Client: My target is TsaE, a tRNA threonylcarbamoyladenosine biosynthesis protein from Calditerricola satsumensis, or possibly one domain of it: MSTKESNARDEGAAWVVETNGAEETRRLAAALGRVAAPGDVIVLEGDLGAGKTTFVQGLAAGLGIPAPVNSPTFTLIKEYHGGRLPLFHIDVYRLGEGAEDLGFDEVFDAGGVAAIEWGHYAADYLPDEYLEIRLAKGEGDRRAVRVFPRGEAMRRRVEEWRAAWSS

My starting design is an 84-residue minibinder: MPPPPPGFRVRYVFPDPDDPSKKNYLELLMVDRNTIYVRVRLEDEDTTIRYYPIDDDDELEFEVDGVPEDVLEEVLEDIRELRQ

Computed backbone of the complex, before any changes:
């Protein structure tokens, strides 16, 4: 009767939010930016066009970073300073499996917020505690945002995030 | 060249073109929309600090030893967006 194990991962999310357009996705991410703490690692998953970079733009706005944010292309990391915490924006898709030894430990220890697009390509380098966010396109401009905290600190962060979003 | 005043910063990390396991850095320091300083640190050198004021016209024209052309173009595109 119940044989579906492959689809249960999305149903195990601690929080599921639907957004209607890029601006609402940015506002949701900005709520996270307002509660983010030093050393937070946020992993963004989803197909091309699912809203990963839009989410990082919102996160930056919530941190008070006074600049537009674009995914790295030929650079490995873009570090934005000037907000409440520094933001380290990483896109590991271009790195592939050869991302070894690119200084992820230094980034995670720098006391800012790391936003990693396609982070499962760097799974061996992720810390024990991180926040995984899966974005999926829905119909039209809708996006499904599924949130998977790894570790107790990240579960508390999600509770803070939900409270900030609801206020 | 005098050091730039305090301001908003973006730091770019990029691989050394001769050894991808080595990291190099380029920092933008924005004073305002028309005044940007660039500082470059190459991992194979103790410290190389170059300041390039970018405030004379809309077309940024500078070369930075040790920064690959594609990395520099990415940075220049970001500068154009920051200035607008």
């Amino acid at each position: 009767m119940s044989t579906k194990e492959s689809n249960a991962r999305d149903e195990g999310a601690a929080w599921v939010v639907e957004t209607n357009g890029a601006e609402e996705t940015r506002r949701l991410a900005a709520a996270l930016g307002r509660v983010a703490a030093p050393g937070d690692v946020i992993v963004l998953e989803g197909d091309l066009g699912a809203g990963k970079t839009t989410f990082v733009q919102g996160l930056a706005a919530g941190l008070g970073i006074p600049a537009p944010v674009n995914s790295p292309t030929f650079t490995l990391i873009k570090e934005y300073h000037g907000g409440r915490l520094p933001l380290f924006h990483i896109d590991v898709y271009r790195l592939g499996e050869g991302a070894e030894d690119l200084g992820f430990d230094e980034v995670f220890d720098a006391g800012g917020v790391a936003a990693i697009e396609w982070g499962h390509y760097a799974a061996d380098y992720l810390p024990d505690e991180y926040l995984e966010i899966r974005l999926a396109k829905g119909e039209g401009d809708r996006r499904a945002v599924r949130v998977f905290p790894r570790g107790e600190a990240m579960r508390r962060r999600v509770e803070e995030w939900r409270a900030a979003w609801s206020s | 060249m005098p050091p730039p005043p305090p301001g908003f910063r973006v730091r770019y990390v990029f691989p050394d073109p001769d050894d991808p396991s080595k990291k190099n850095y380029l920092e933008l320091l924005m004073v305002d929309r028309n005044t940007i300083y660039v500082r470059v640190r190459l991992e194979d050198e103790d410290t190389t600090i170059r300041y390039y004021p970018i405030d004379d016209d809309d077309e940024l024209e500078f070369e930075v030893d040790g920064v690959p052309e594609d990395v520099l173009e990415e940075v220049l595109e970001d500068i154009r967006e920051l200035r607008q």

Where do they meet?

Consultant: The binder's first strand pairs with the target's Leu76–Tyr80 strand, and its helix lies against the preceding target loop, from Ala67 to Thr75. Every structure and outcome here is computed, with nothing measured at the bench.

Client: The first candidate is p.Ser21Val + p.Glu74Ala. What do those residues touch?

Consultant: Binder Ser21 has no lasting contact. Binder Glu74 hydrogen-bonds to the target's Thr73–Thr75 backbone and both threonine side chains, and forms a salt bridge with target Lys78. With these edits, predicted binding is far weaker, and no reliable placement emerges. Alanine can make none of those bonds, which probably matters more than the serine edit.

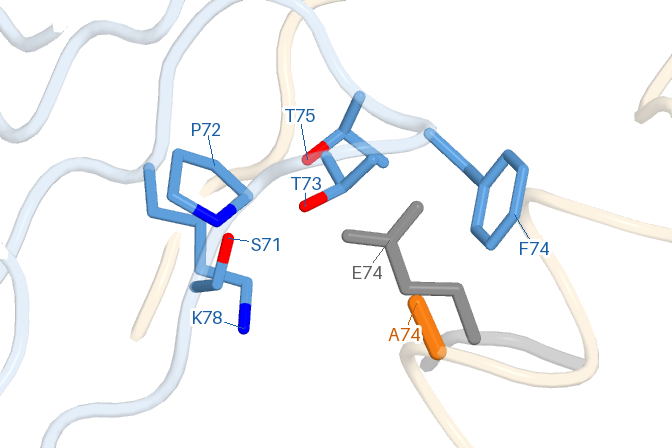
Binder p.Glu74Ala beside target Thr73, Phe74, Thr75 and Lys78, with the old side chain gray, the new one orange and target residues blue. Here and below, any dashes link polar atoms that lie close in one sampled model; a bond that most other predictions lack is treated as absent in the text.

Client: What about p.Arg9Glu + p.Glu74Arg?

Consultant: Binder Arg9 pairs backbones with target His81, while Glu74 holds the loop. The modelled interface deteriorates sharply, leaving the pose uncertain. Arginine would bring positive charge toward target Lys78 and offer donors where acceptors are needed, though either reversal could contribute.

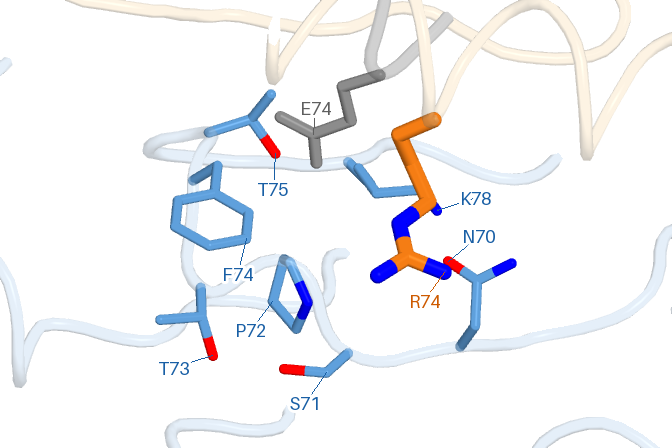
Binder p.Glu74Arg near target Thr73, Thr75 and Lys78.

Client: And p.Pro15Lys + p.Asp65Arg?

Consultant: Binder Pro15 rests against target Leu76; Asp65 has no regular partner. The pair is computed to be favorable and becomes the running best. Lys15 forms a salt bridge with target Glu100, plausibly the benefit, since Arg65 stays out of contact. Binder Lys23 loses its bridge to target Glu106.

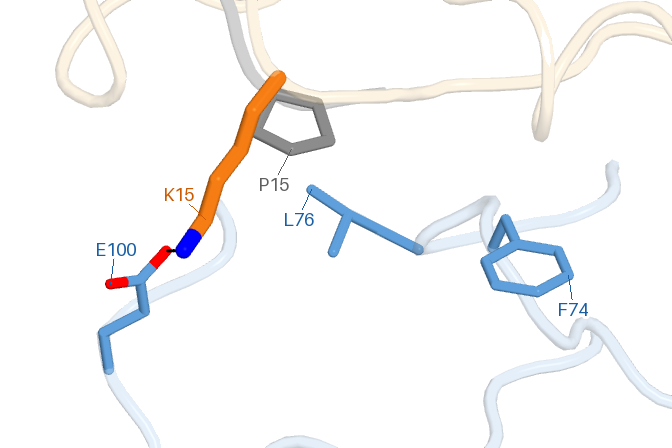
Binder p.Pro15Lys with target Phe74, Leu76 and Glu100.

Client: From there, how does p.Arg11Gln + p.Glu74Asp fare?

Consultant: Binder Arg11 meets target Glu79 through both backbone pairing and a salt bridge, and Glu74 grips the loop. The modelled interaction gets much weaker, with no dependable pose. Glutamine gives up the charge, and aspartate may be too short for the loop; the two effects can't be separated.

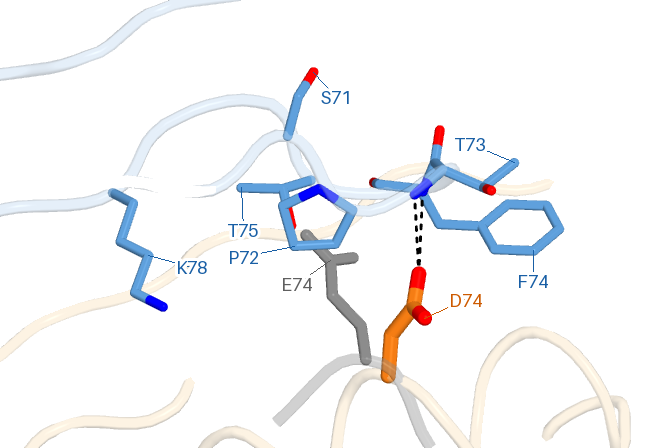
Binder p.Glu74Asp beside target Thr73, Thr75 and Lys78.

Client: Suppose the helix takes p.Asp70Arg + p.Asp78Ala.

Consultant: Binder Asp70 lies against target Phe74, and binder Asp78 pairs with target Lys78. This is expected to be a much weaker binder, and its position is unresolved. Removing two acids and adding a base likely makes the helix a poor match for that lysine.

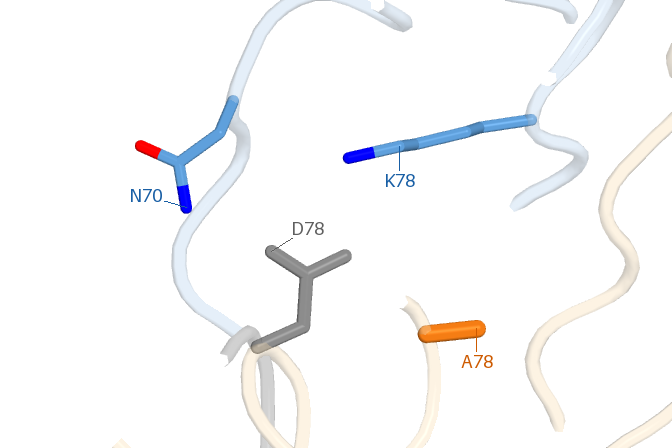
Binder p.Asp78Ala, overlaid on the earlier design's pose, with target Asn70 and Lys78.

Client: On the strand, what does p.Arg11Phe + p.Phe14Val do?

Consultant: Binder Arg11 has its bridge to target Glu79, while Phe14 only grazes target residues 74 to 76. The change is computed to be strongly unfavorable, without a trustworthy docking. Like glutamine, phenylalanine cannot supply a positive charge, so the bridge may matter, although the smaller Val14 could share the blame.

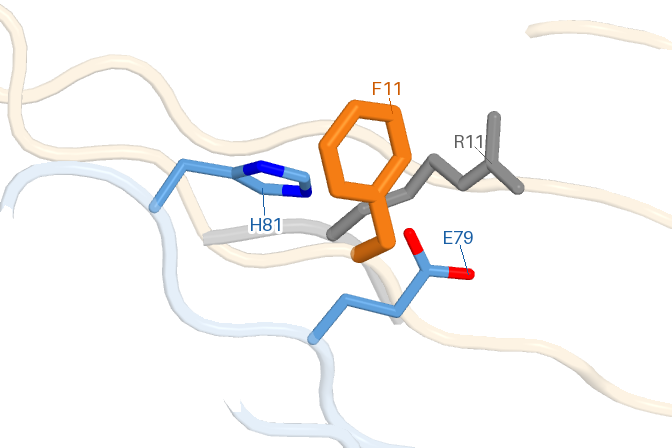
Binder p.Arg11Phe, overlaid on the earlier design's pose, with target Glu79 and His81.

Client: Take p.Phe8Pro + p.Arg9Val.

Consultant: Binder Phe8 contacts target Pro66, Ala67 and His81, and Arg9 bonds to the His81 backbone. The modelled interface improves, so both edits join the running best. Val9 keeps the backbone bond, Pro8 merely brushes His81, and binder Lys15 loses its bridge. Contacts don't explain the gain; perhaps valine favors the strand while proline stiffens its approach.

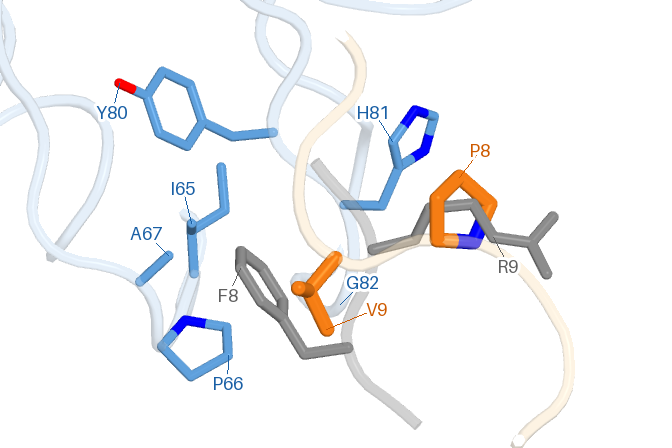
Binder p.Phe8Pro + p.Arg9Val near target Pro66, Ala67, Tyr80 and His81.

Client: How about p.Val10Ala + p.Glu74Asp?

Consultant: Binder Val10 leans on target Tyr80, and Glu74 still holds the loop and target Lys78. Predicted binding is far weaker, and the binder finds no convincing position. Aspartate now gives this result with different accompanying edits, suggesting that length matters as well as charge. Alanine would also cover less of the tyrosine.

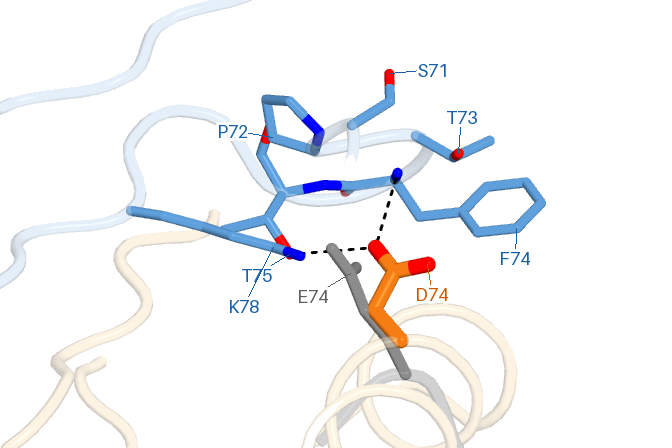
Binder p.Glu74Asp with target Thr73, Phe74, Thr75 and Lys78.

Client: And p.Val9Ala + p.Lys23Asn?

Consultant: Binder Val9 pairs with target His81; Lys23 touches target Leu76 and hydrogen-bonds to the target's Leu102 backbone. The modelled interaction gets weaker. Ala9 retains the pairing, but Asn23 hardly reaches Leu102. The shorter side chain, or alanine's lower strand preference, could be responsible.

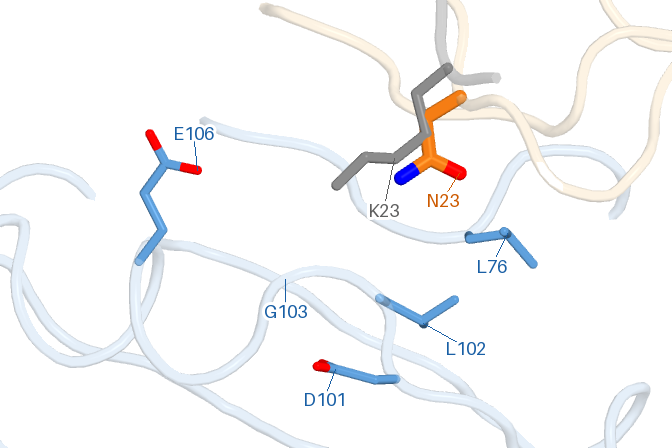
Binder p.Lys23Asn near target Leu76, Leu102 and Glu106.

Client: What happens with p.Met1Leu + p.Val10Ile?

Consultant: Binder Met1 makes no persistent contact, and Val10 sits against target Tyr80. This candidate is expected to be a stronger binder and takes over as the running best. Ile10 reaches target Ala67 as well as Tyr80, and binder Pro8 settles against target His81. Since Leu1 remains unengaged, isoleucine's extra carbon probably helps by filling a hydrophobic space.

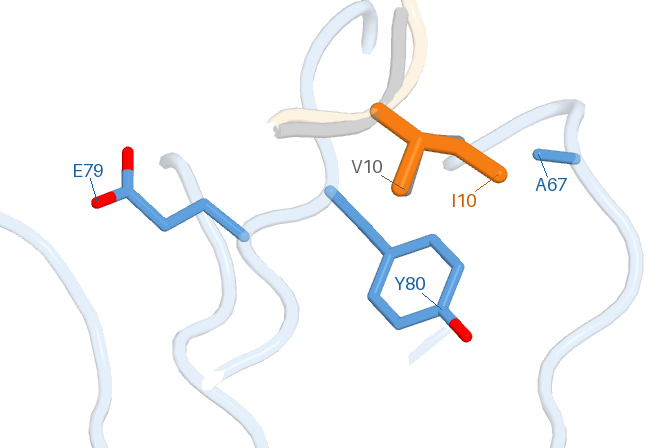
Binder p.Val10Ile with target Ala67, Glu79 and Tyr80.

Client: Consider p.Lys23Arg + p.Arg33Lys.

Consultant: Binder Lys23 bonds to the target's Leu102 backbone, while Arg33 has no stable contact. Predicted binding is essentially unchanged, so the running best stands. Arg23 trades that bond for contact with target Leu76, and Lys33 gains nothing. A long, basic side chain seems to serve at 23 without that particular bond.

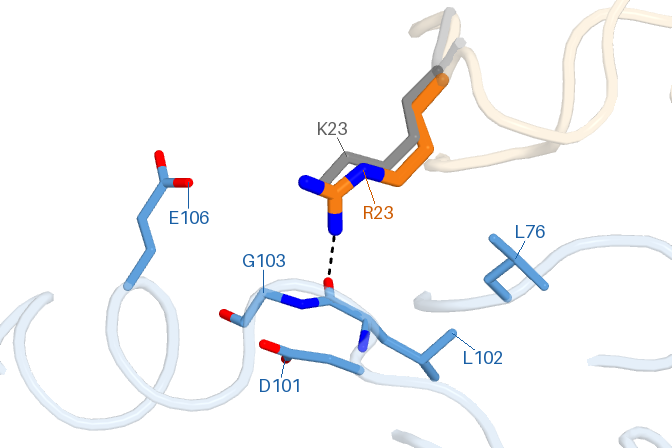
Binder p.Lys23Arg near target Leu76, Leu102 and Glu106.

Client: What of p.Tyr12His + p.Glu69Pro?

Consultant: Binder Tyr12 lies over target Thr75 and Lys78; Glu69 has no consistent partner. The modelled interface holds about level, and neither edit is kept. His12 preserves both contacts and hydrogen-bonds to Thr75, while Pro69 stays clear. Binder Lys23 regains target Glu106, but binder Pro8, Phe14 and Val71 lose contacts, so gains and losses may cancel.

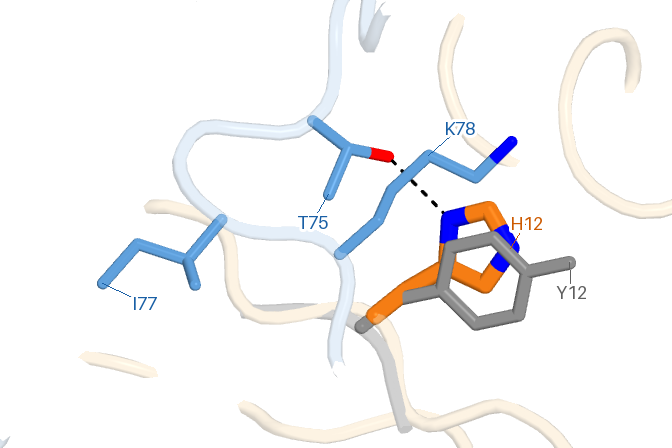
Binder p.Tyr12His with target Thr75, Ile77 and Lys78.

Client: And p.Asp70Glu + p.Leu82Phe?

Consultant: Binder Asp70 touches target Phe74, and Leu82 touches target Ala67. Together the edits are computed to be unfavorable. Glu70 keeps its partner, but Phe82 shifts to target Pro68, and binder Pro8 parts from target His81. The ring may be too bulky beside Ala67, though nothing isolates its effect.

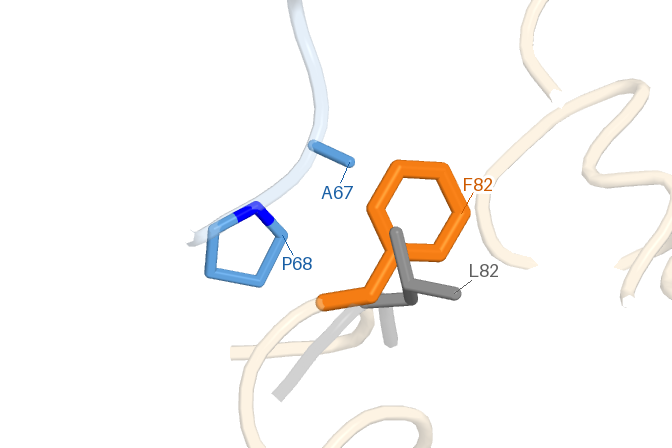
Binder p.Leu82Phe beside target Ala67 and Pro68.

Client: How does p.Lys23Val + p.Glu74Pro compare?

Consultant: Binder Lys23 reaches the target's Leu102 backbone, and Glu74 binds the loop and target Lys78. Predicted binding is weaker. Val23 loses contact, Pro74 only skims target Thr73, and binder Phe14 and Val71 leave target Thr75. The missing polar bonds are a likely cause, but the contacts don't explain why this candidate retains a pose when the others edited at 74 do not.

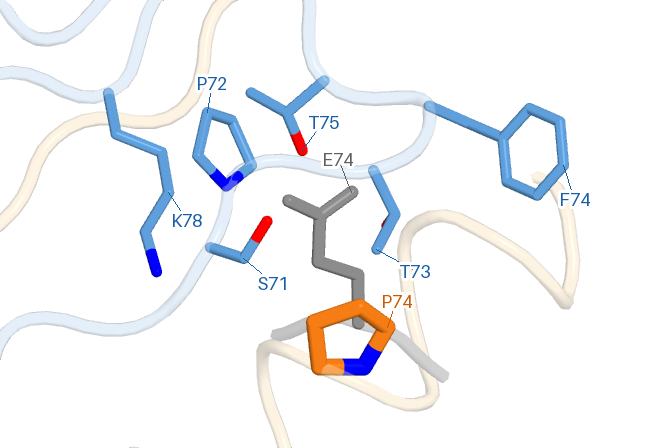
Binder p.Glu74Pro near target Thr73, Thr75 and Lys78.

Client: What about p.Tyr12Asn + p.Lys15Arg?

Consultant: Binder Tyr12 covers target Thr75 and Lys78, while Lys15 touches target Leu76 and again bridges to target Glu100. The modelled interface deteriorates. Asn12 keeps Thr75 and hydrogen-bonds to Lys78; Arg15 keeps Leu76 but switches to target Asp101 and the Gly98 backbone. Binder Pro8, Val71 and Glu74 shed some packing. The new polar bonds may not make up for losing the ring, which histidine preserves.

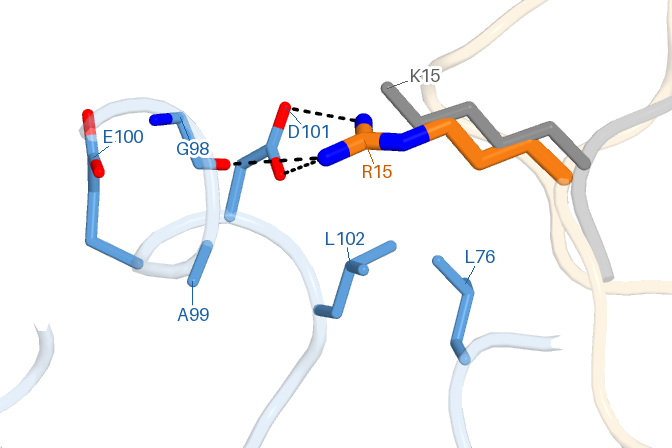
Binder p.Lys15Arg with target Leu76, Gly98, Glu100 and Asp101.

Client: Which design comes out best overall?

Consultant: The one carrying p.Met1Leu + p.Phe8Pro + p.Arg9Val + p.Val10Ile + p.Pro15Lys + p.Asp65Arg. Its predicted binding is far stronger than the starting design's, and its interface is modelled with confidence.

Its sequence is: LPPPPPGPVIRYVFKDPDDPSKKNYLELLMVDRNTIYVRVRLEDEDTTIRYYPIDDDDELEFEVRGVPEDVLEEVLEDIRELRQ

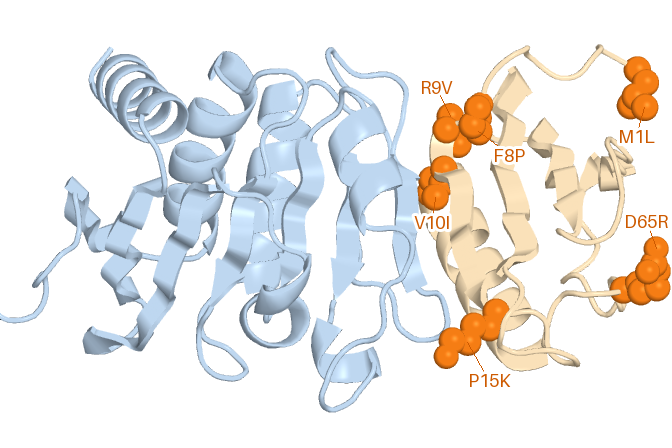
The final complex, with the target pale blue, the binder pale orange and side chains that differ from the start as orange spheres.

Client: So what does this target want from a binder?

Consultant: The predictions favor a strand that pairs through binder positions 9, 11 and 13 with target Leu76 to His81. Along it, they favor valine at 9, isoleucine at 10 against target Ala67 and Tyr80, arginine at 11 for target Glu79, a ring at 12 over target Thr75 and Lys78, and lysine at 15 near target Glu100. A long, basic residue suits binder position 23.

On the binder's helix, they favor Glu74 for the target's threonine loop, Asp78 joining it at target Lys78, Asp70 against target Phe74, and Leu82 against target Ala67.

They argue against replacing binder Glu74, even with aspartate, stripping charge from 11 or 78, shrinking 10, 12 or 23, and enlarging 82. Because the edits come in pairs, each single-position preference remains an inference.